Side-chain edits in a minibinder against a Neptuniibacter nucleotidyltransferase domain-containing protein

Target, a nucleotidyltransferase domain-containing protein from Neptuniibacter (possibly one domain of it): MTNQQLAKQLGINTATLLDLQQILSTHLSSKNIVNAFGSRSRGNAKKFSDLDLCITGDSLSYTQLAKIKEELSESDIPIFVEVTQETDLSDSFKQAIKEDFINIPF

Starting minibinder, 76 residues: MAKKIDDDDEIQKEAKKIKQKLKRIVKGASSDDIDEFLEYVVETSDDPTEALRRYKNMPDEELKEVYKEVIEERRR

Folding the sequences together gives this model.
């Protein structure tokens, strides 16, 4: 999937997707995978919908996760980005969101 | 030359700041309820950007009360 196709699916512009990818690459390693889920991954985004992200792979400390959230909050990305890591989720929630996963490469 | 920001981009940026504040000050506020509030503000305002800036700059307790009134009214 191209960045143009991915941005269209998520209901964001390409510049926003590039800003997101840059922030992710600064804080995460090649051992991490980031997936979008929820309404934006399903193509049902409303104007103000959150972008919901699930980080998998190598575990992040509380401080590492907080730094990512803070940088996303302070960025020019015009929507709220909710960041969760897989190891913090219940098994039932993980199963509920997996069918929505769309990979965000970085 | 400074790049012009269209109305939708400015509305989203202001709304993001209001959402961040509401998530902090309203315990248990769902993103769906906050989005409903934001859509209400945009749909009922002649100047949505100005309205959102007013809510963003409102004292926390006043914003919390207005938010709760709007959400409660819509659930009737």
């Amino acid at each position: 999937m191209t960045n143009q196709q991915l941005a269209k699916q998520l209901g964001i512009n390409t510049a926003t997707l590039l800003d997101l990818q840059q922030i992710l690459s600064t804080h995460l390693s090649s051992k991490n995978i980031v997936n979008a889920f929820g309404s934006r991954s399903r193509g049902n985004a409303k104007k103000f919908s959150d972008l919901d992200l699930c980080i998998t792979g190598d575990s992040l400390s509380y401080t590492q996760l907080a730094k990512i959230k803070e940088e996303l909050s302070e960025s020019d990305i015009p929507i709220f980005v909710e960041v969760t890591q897989e190891t913090d989720l219940s098994d039932s929630f993980k199963q509920a969101i997996k069918e929505d996963f769309i990979n965000i490469p970085f | 030359m400074a790049k012009k920001i269209d109305d939708d981009d400015e509305i989203q940026k202001e709304a993001k700041k209001i959402k961040q504040k509401l998530k902090r000050i309203v315990k248990g506020a769902s993103s769906d309820d906050i989005d409903e509030f934001l859509e209400y503000v945009v749909e009922t305002s002649d100047d949505p950007t100005e309205a959102l800036r007013r809510y963003k700059n409102m004292p926390d307790e006043e914003l919390k009360e207005v938010y709760k009134e709007v959400i409660e009214e819509r659930r009737r």

The modelled site consisted mostly of two target loops, one carrying K47, F48 and D50, the other running from S75 to F80 just beyond the helical L72 and S73. Binder helix 1 lay across both, while helix 2 met target F48 and D50. All structures and binding outcomes described here were computed, and none came from an experiment.

Each variant was made from, and compared with, the best design so far, called the parent. Residues belong to the binder unless identified as the target's.

K16S replaced a helix 1 lysine that hydrogen-bonded to the backbone of target L72, S73, S75 and I77 and lay against target S73, P78 and I79. Predicted binding was far weaker than the parent's, and the variant could not be placed reliably on the target. Serine probably lacked the reach and positive charge that let lysine engage a cluster of backbone carbonyls.

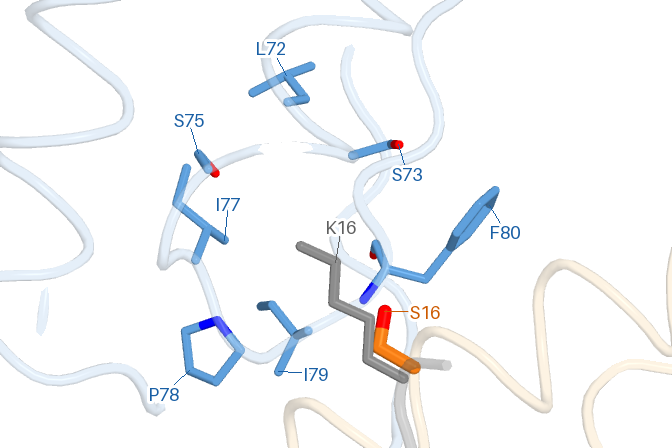
K16S with target L72, S73, S75, I77, P78, I79 and F80, showing the old side chain in gray, the new one in orange and target residues in blue. Here and below, any dashes link polar atoms that lie close in one sampled model; only those that persist from model to model count as bonds in the text.

I11L/Q20I changed an isoleucine touching target F48 and a glutamine that hydrogen-bonded to target S73 and rested on target F80. With these edits, predicted binding stayed about level, and the parent was kept. L11 still met target F48, although E39 no longer did, and I20 lay against target S73 and F80. Nonpolar contact may have compensated for the missing hydrogen bond.

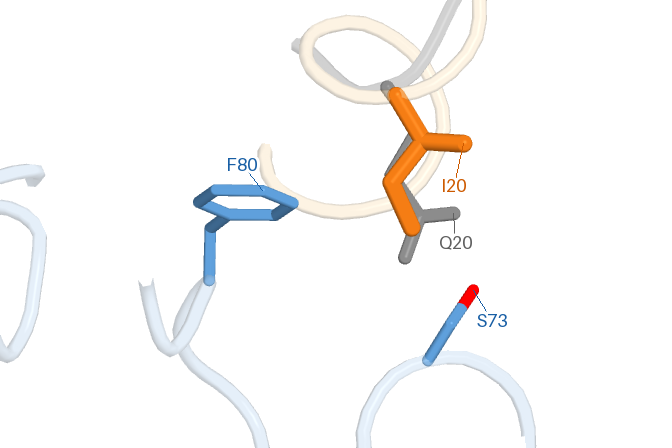
Q20I with target S73 and F80.

Q12S/K13A/K16M/D35S altered K16 along with Q12, which bonded to the backbone of target K47, K13, which touched target P78, and D35, which lay on target F48 near the like-charged target D50. The computed change in binding was steeply downward, and no dependable bound arrangement emerged. Removing the K16 amino group was a plausible cause, given K16S, but the other edits may have contributed.

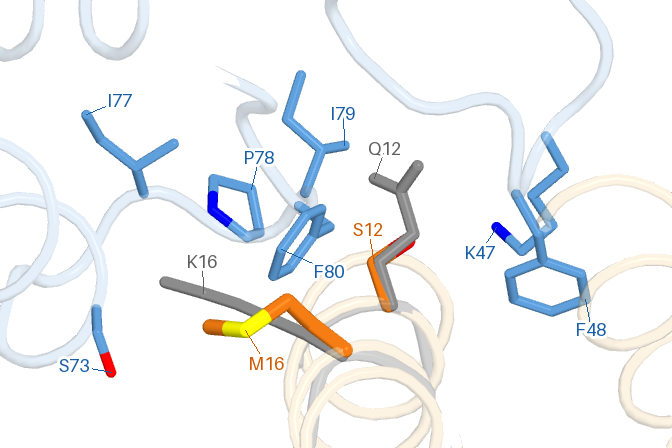
K16M and Q12S with target K47, F48, S73, I77, P78, I79 and F80.

S31N/L38M edited helix 2, where S31 hydrogen-bonded to target D50 and L38 sat against target F48. Given this pair, binding was expected to be greatly diminished. The binder's position became uncertain, leaving no new contacts to interpret. Either a bulkier polar group at 31 or a longer, more flexible chain at 38 could have disturbed the fit.

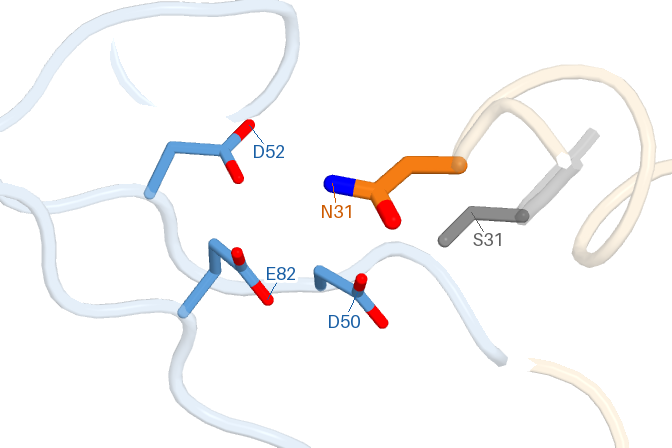
S31N with target D50, D52 and E82.

Q20N shortened the glutamine spanning target S73 and F80 by one methylene group. The edit was predicted to be highly detrimental to binding. N20 still touched target F80 but lost the hydrogen bond to target S73. Isoleucine had been tolerated without that bond, so asparagine's likely shortcoming was that it offered target S73 no packing in exchange.

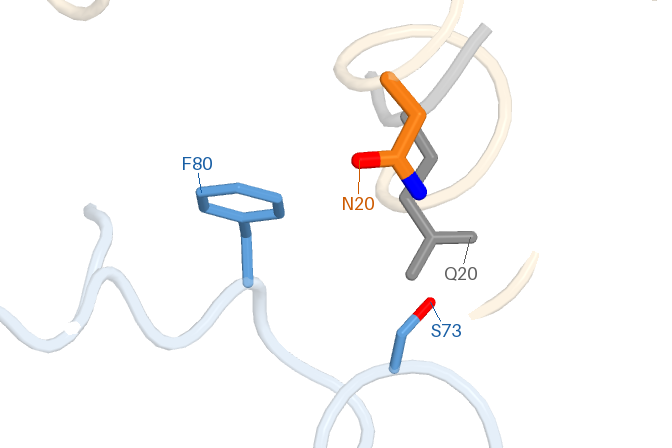
Q20N with target S73 and F80.

Q20E/V42A put an acid in place of the same glutamine and trimmed a helix 2 valine that touched target F48. The model indicated a stronger interface, and this variant became the parent. E20 kept the hydrogen bond to target S73 and packed against both it and target F80, while A42 still reached target F48. K17 gained a hydrogen bond to the backbone of target S73. Glutamate may have helped orient this lysine, one helical turn away, although neither edit was tested alone.

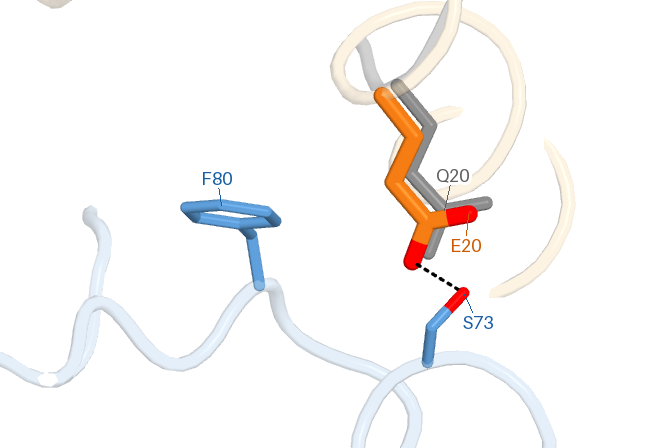
Q20E with target S73 and F80.

L38Y introduced an aromatic ring where leucine had rested on target F48. Relative to the new parent, modelled binding was much weaker. Y38 still touched target F48, but Q12 gained contact with that ring, E39 lost it, and D35 was no longer close to target D50. These shifts suggested that the larger side chain disturbed how the helices sat around the phenylalanine.

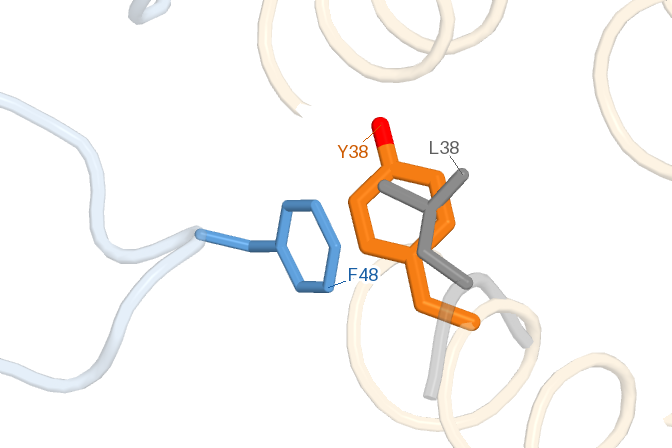
L38Y with target F48.

A15G removed a helix 1 methyl group that lay against target F48. Predicted binding went up, and the edit was carried forward. G15 only grazed the ring, but L52 of helix 3 now reached it. Q12 also met target I79, while K23 lost its salt bridge to target D50. Glycine usually costs helix stability, but here the space it opened may have let target F48 settle deeper between the helices.

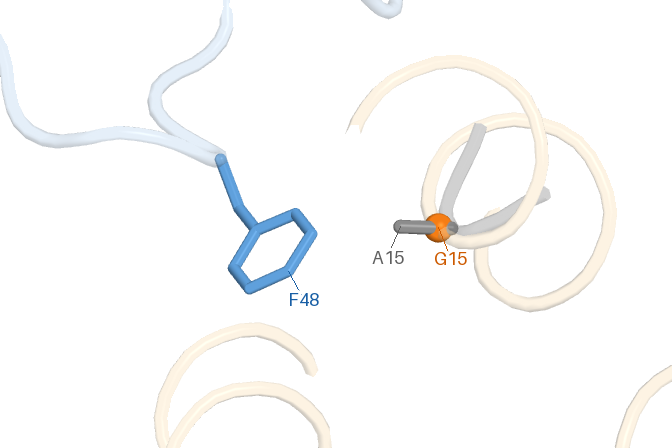
A15G with target F48.

D8E/D9L/E14A/D33T changed D8, which formed a salt bridge with target K47, D9, which touched target P78, and two residues without lasting target contacts. Computed binding moved upward, making this variant the parent. E8 kept the salt bridge and L9 lay on target P78. K16 regained a backbone hydrogen bond to target S75 seen in the starting design, and Q12 left target I79. Leucine plausibly suited the nonpolar proline ring better than aspartate, but the gain could not be assigned to any one edit.

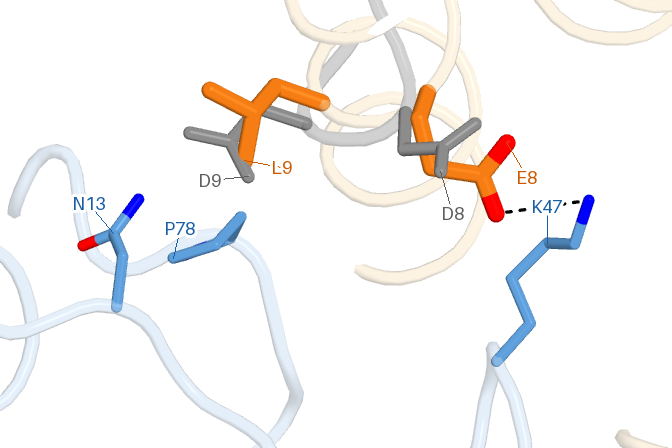
D9L and D8E with target N13, K47 and P78.

K13A truncated a lysine lying against target P78. Binding was expected to be essentially unaltered, and the edit was not kept. A13 still touched the proline, although L9 no longer did. The contact at 13 probably needed only the part of the side chain nearest the backbone.

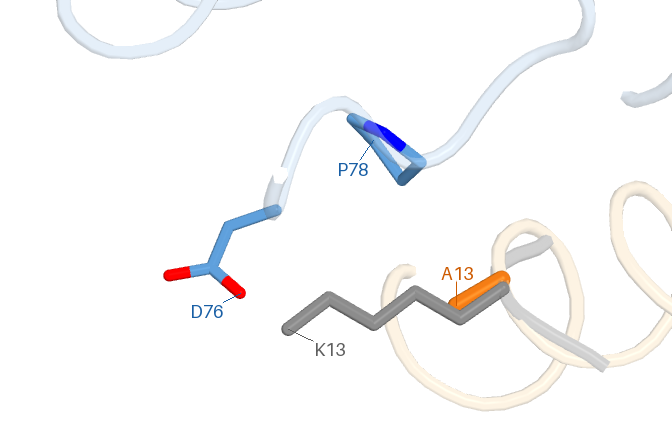
K13A with target D76 and P78.

R53K/E72A changed residues in binder helices 3 and 4, neither in regular contact with the target. The pair was predicted to be neutral for binding, and the parent was retained. The new side chains also stayed clear of the target, which probably explained the tolerance.

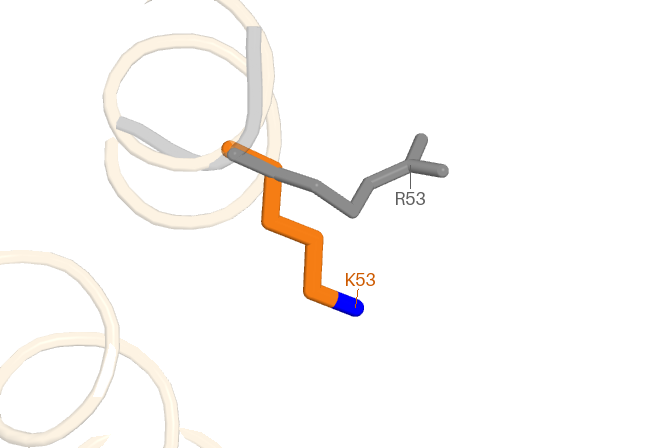
R53K, with no target residue near enough to be drawn.

E8Q/E20V/L38F/E39M replaced the acid paired with target K47, the glutamate on target S73 and F80, and two residues flanking target F48. The model indicated a greatly weakened interface. Q8 and M39 made no sustained contact, V20 touched target S73 and F80 without a hydrogen bond, and F38 stayed on target F48. K17 lost its bond to target S73, and D35 drew away from target F48 and D50. The ring at 38 recalled L38Y, although the lost polar contacts could have mattered as much.

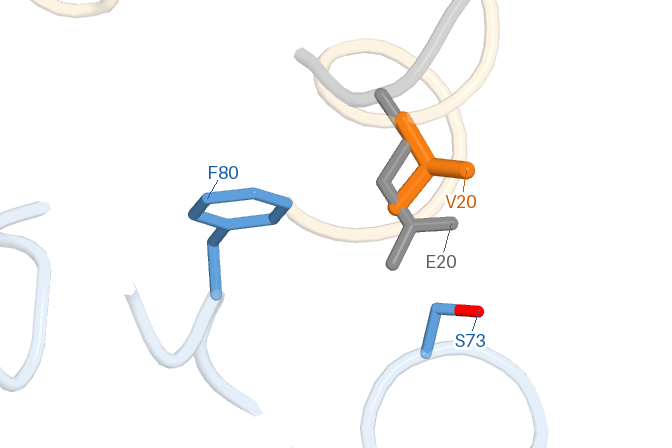
E20V with target S73 and F80.

E43D shortened a helix 2 acid that had no persistent target contact. Predicted binding was about equivalent to that of the parent, which stayed in place. D43 did not engage the target either, consistent with a conservative edit outside the interface.

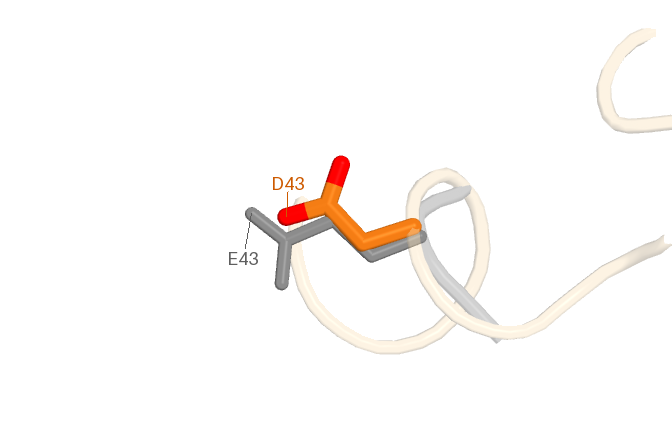
E43D, with no target residue near enough to be drawn.

K13A/K17R changed the lysine on target P78 and the lysine bonded to the backbone of target S73. Modelled binding held roughly steady, and neither edit was adopted. R17 bonded to the backbone of both target S73 and S75, and A13 stayed on target P78. However, L9 lost its packing against that proline, as did E20 against target S73, so the gains and losses may have offset each other.

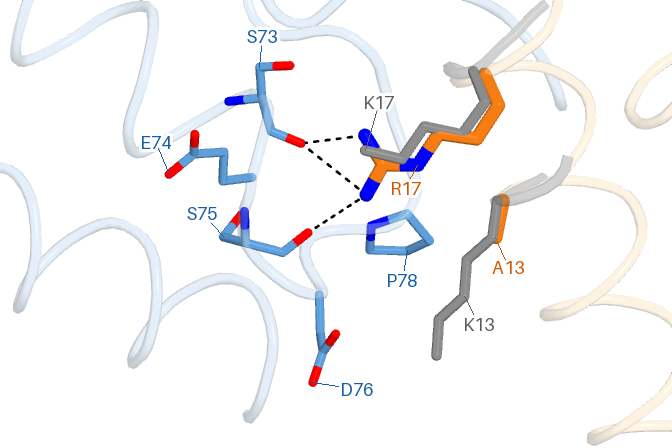
K17R and K13A with target S73, E74, S75, D76 and P78.

K23Y/E39G replaced a lysine resting on target F80 and a glutamate resting on target F48. The predicted direction of binding was downward. Y23 kept the contact with target F80 and hydrogen-bonded to target D50, whereas G39 scarcely reached target F48. Possible costs included lost packing and helix stability at 39 and the removal of a positive charge near target D50 and E82.

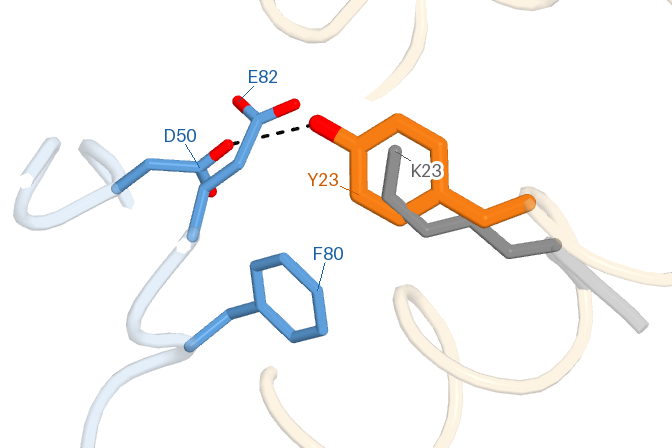
K23Y with target D50, F80 and E82.

K13A/R76Q combined truncation of the lysine on target P78 with an edit to the binder's terminal arginine, which had no stable target contact. Expected binding was little changed, and the parent was kept. A13 touched target P78 and formed a hydrogen bond with it, backbone to backbone, while L9 lost contact with the proline. Again, position 13 appeared not to need its charge.

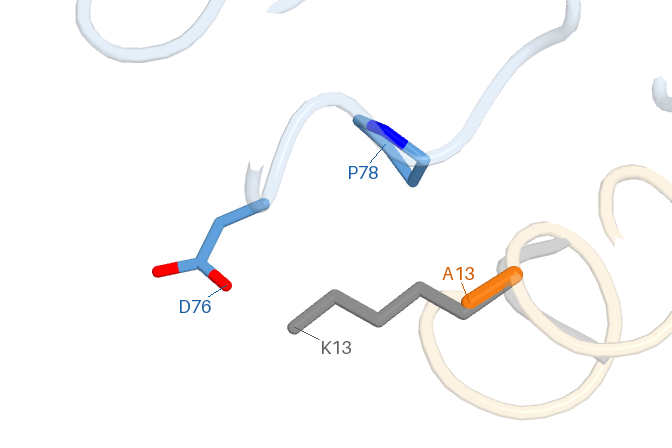
K13A with target D76 and P78.

E20Q/K23N restored glutamine where E20 met target S73 and F80, and shortened the lysine on target F80. The combination was predicted to be strongly detrimental to binding. Q20 hydrogen-bonded to both the side chain and backbone of target S73, but K17 lost its bond there, and N23 hardly reached target F80. Reduced cover of that ring, the lost charge at 23 and the reversal at 20 could each have contributed.

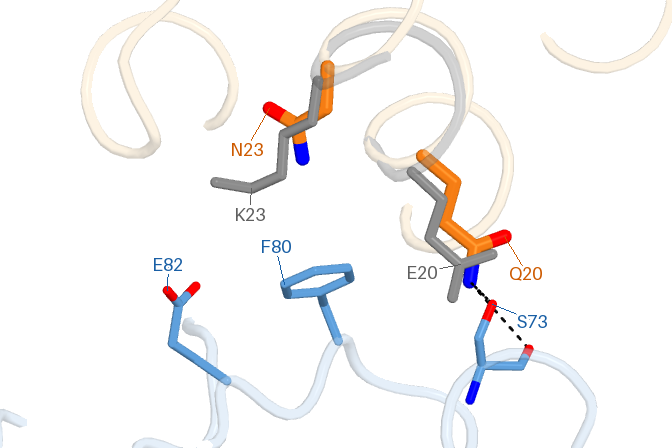
E20Q and K23N with target S73, F80 and E82.

E8K/K23A reversed the charge paired with target K47 and cut back the lysine on target F80. In the model, the interface weakened sharply. Neither new residue held a target contact. Lysine at 8 would tend to repel target K47, and alanine at 23 was probably too short to reach target F80, but the two effects were not separated.

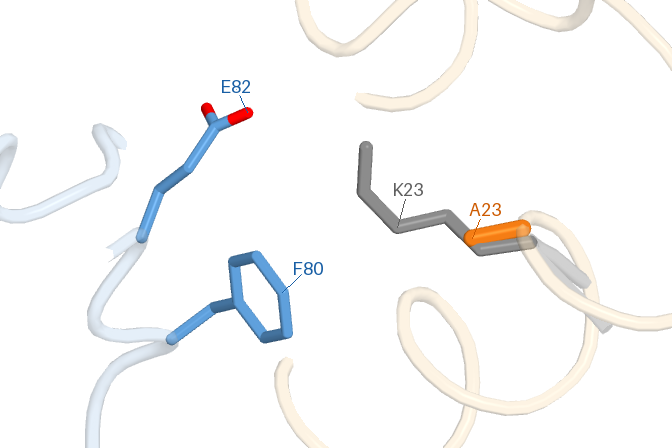
K23A with target F80 and E82.

I18V made a helix 1 residue without regular target contact one carbon smaller. Computed binding was comparable to the parent's, and the edit was not carried forward. V18 also stayed off the target, and a renewed contact between A42 and target F48 brought no evident benefit.

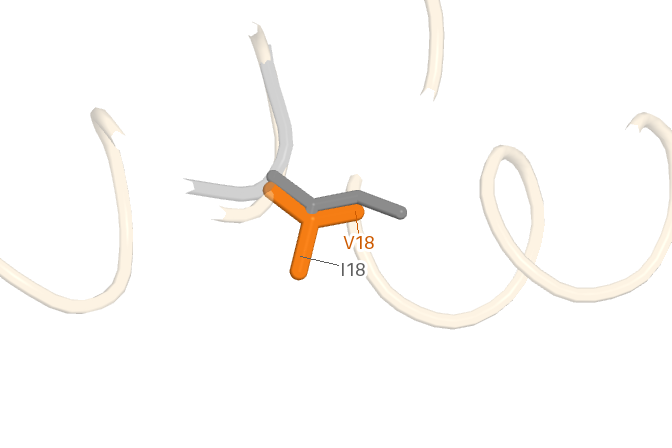
I18V, with no target residue near enough to be drawn.

The best design overall carried D8E/D9L/E14A/A15G/Q20E/D33T/V42A. It was predicted to bind far better than the starting design, and its interface was modelled with confidence.

Final sequence: MAKKIDDELEIQKAGKKIKEKLKRIVKGASSDTIDEFLEYVAETSDDPTEALRRYKNMPDEELKEVYKEVIEERRR

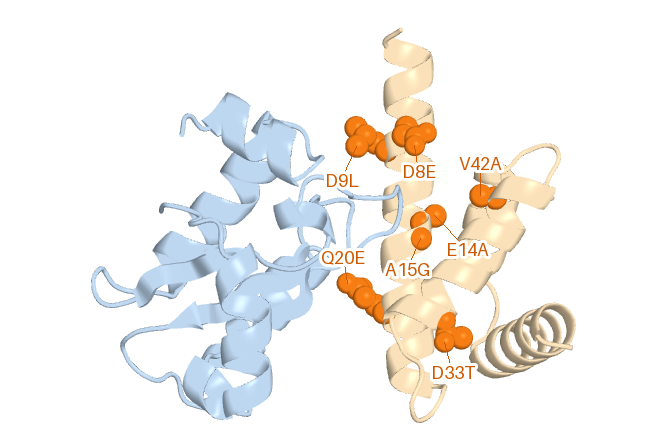
The whole final complex, with the target in pale blue, the binder in pale orange and side chains that differ from the start as orange spheres.

Taken together, the predictions favored long, charged side chains along helix 1. The clearest case was lysine at 16, reaching the target backbone between L72 and I77. Position 20 appeared to need a side chain spanning target S73 and F80, with glutamate in the best design and K17 bonding alongside it. An acid at 8 facing target K47 and lysine at 23 over target F80 were also favored, although that evidence came from combined edits. Q12 on the backbone of target K47, and K19 and S31 on target D50, completed the polar contacts but were not tested individually.

Around target F48, the predictions favored a roomy, largely nonpolar pocket, with glycine at 15, leucine at 38, and I11, D35, E39 and L52 also touching the ring. Target P78 accommodated leucine at 9 and either lysine or alanine at 13. The single edits to avoid were serine at 16, asparagine at 20 and tyrosine at 38, and every combination that replaced K16, K23 or L38 or removed the acid at 8 also lowered predicted binding. Variants edited only away from the interface left it about the same.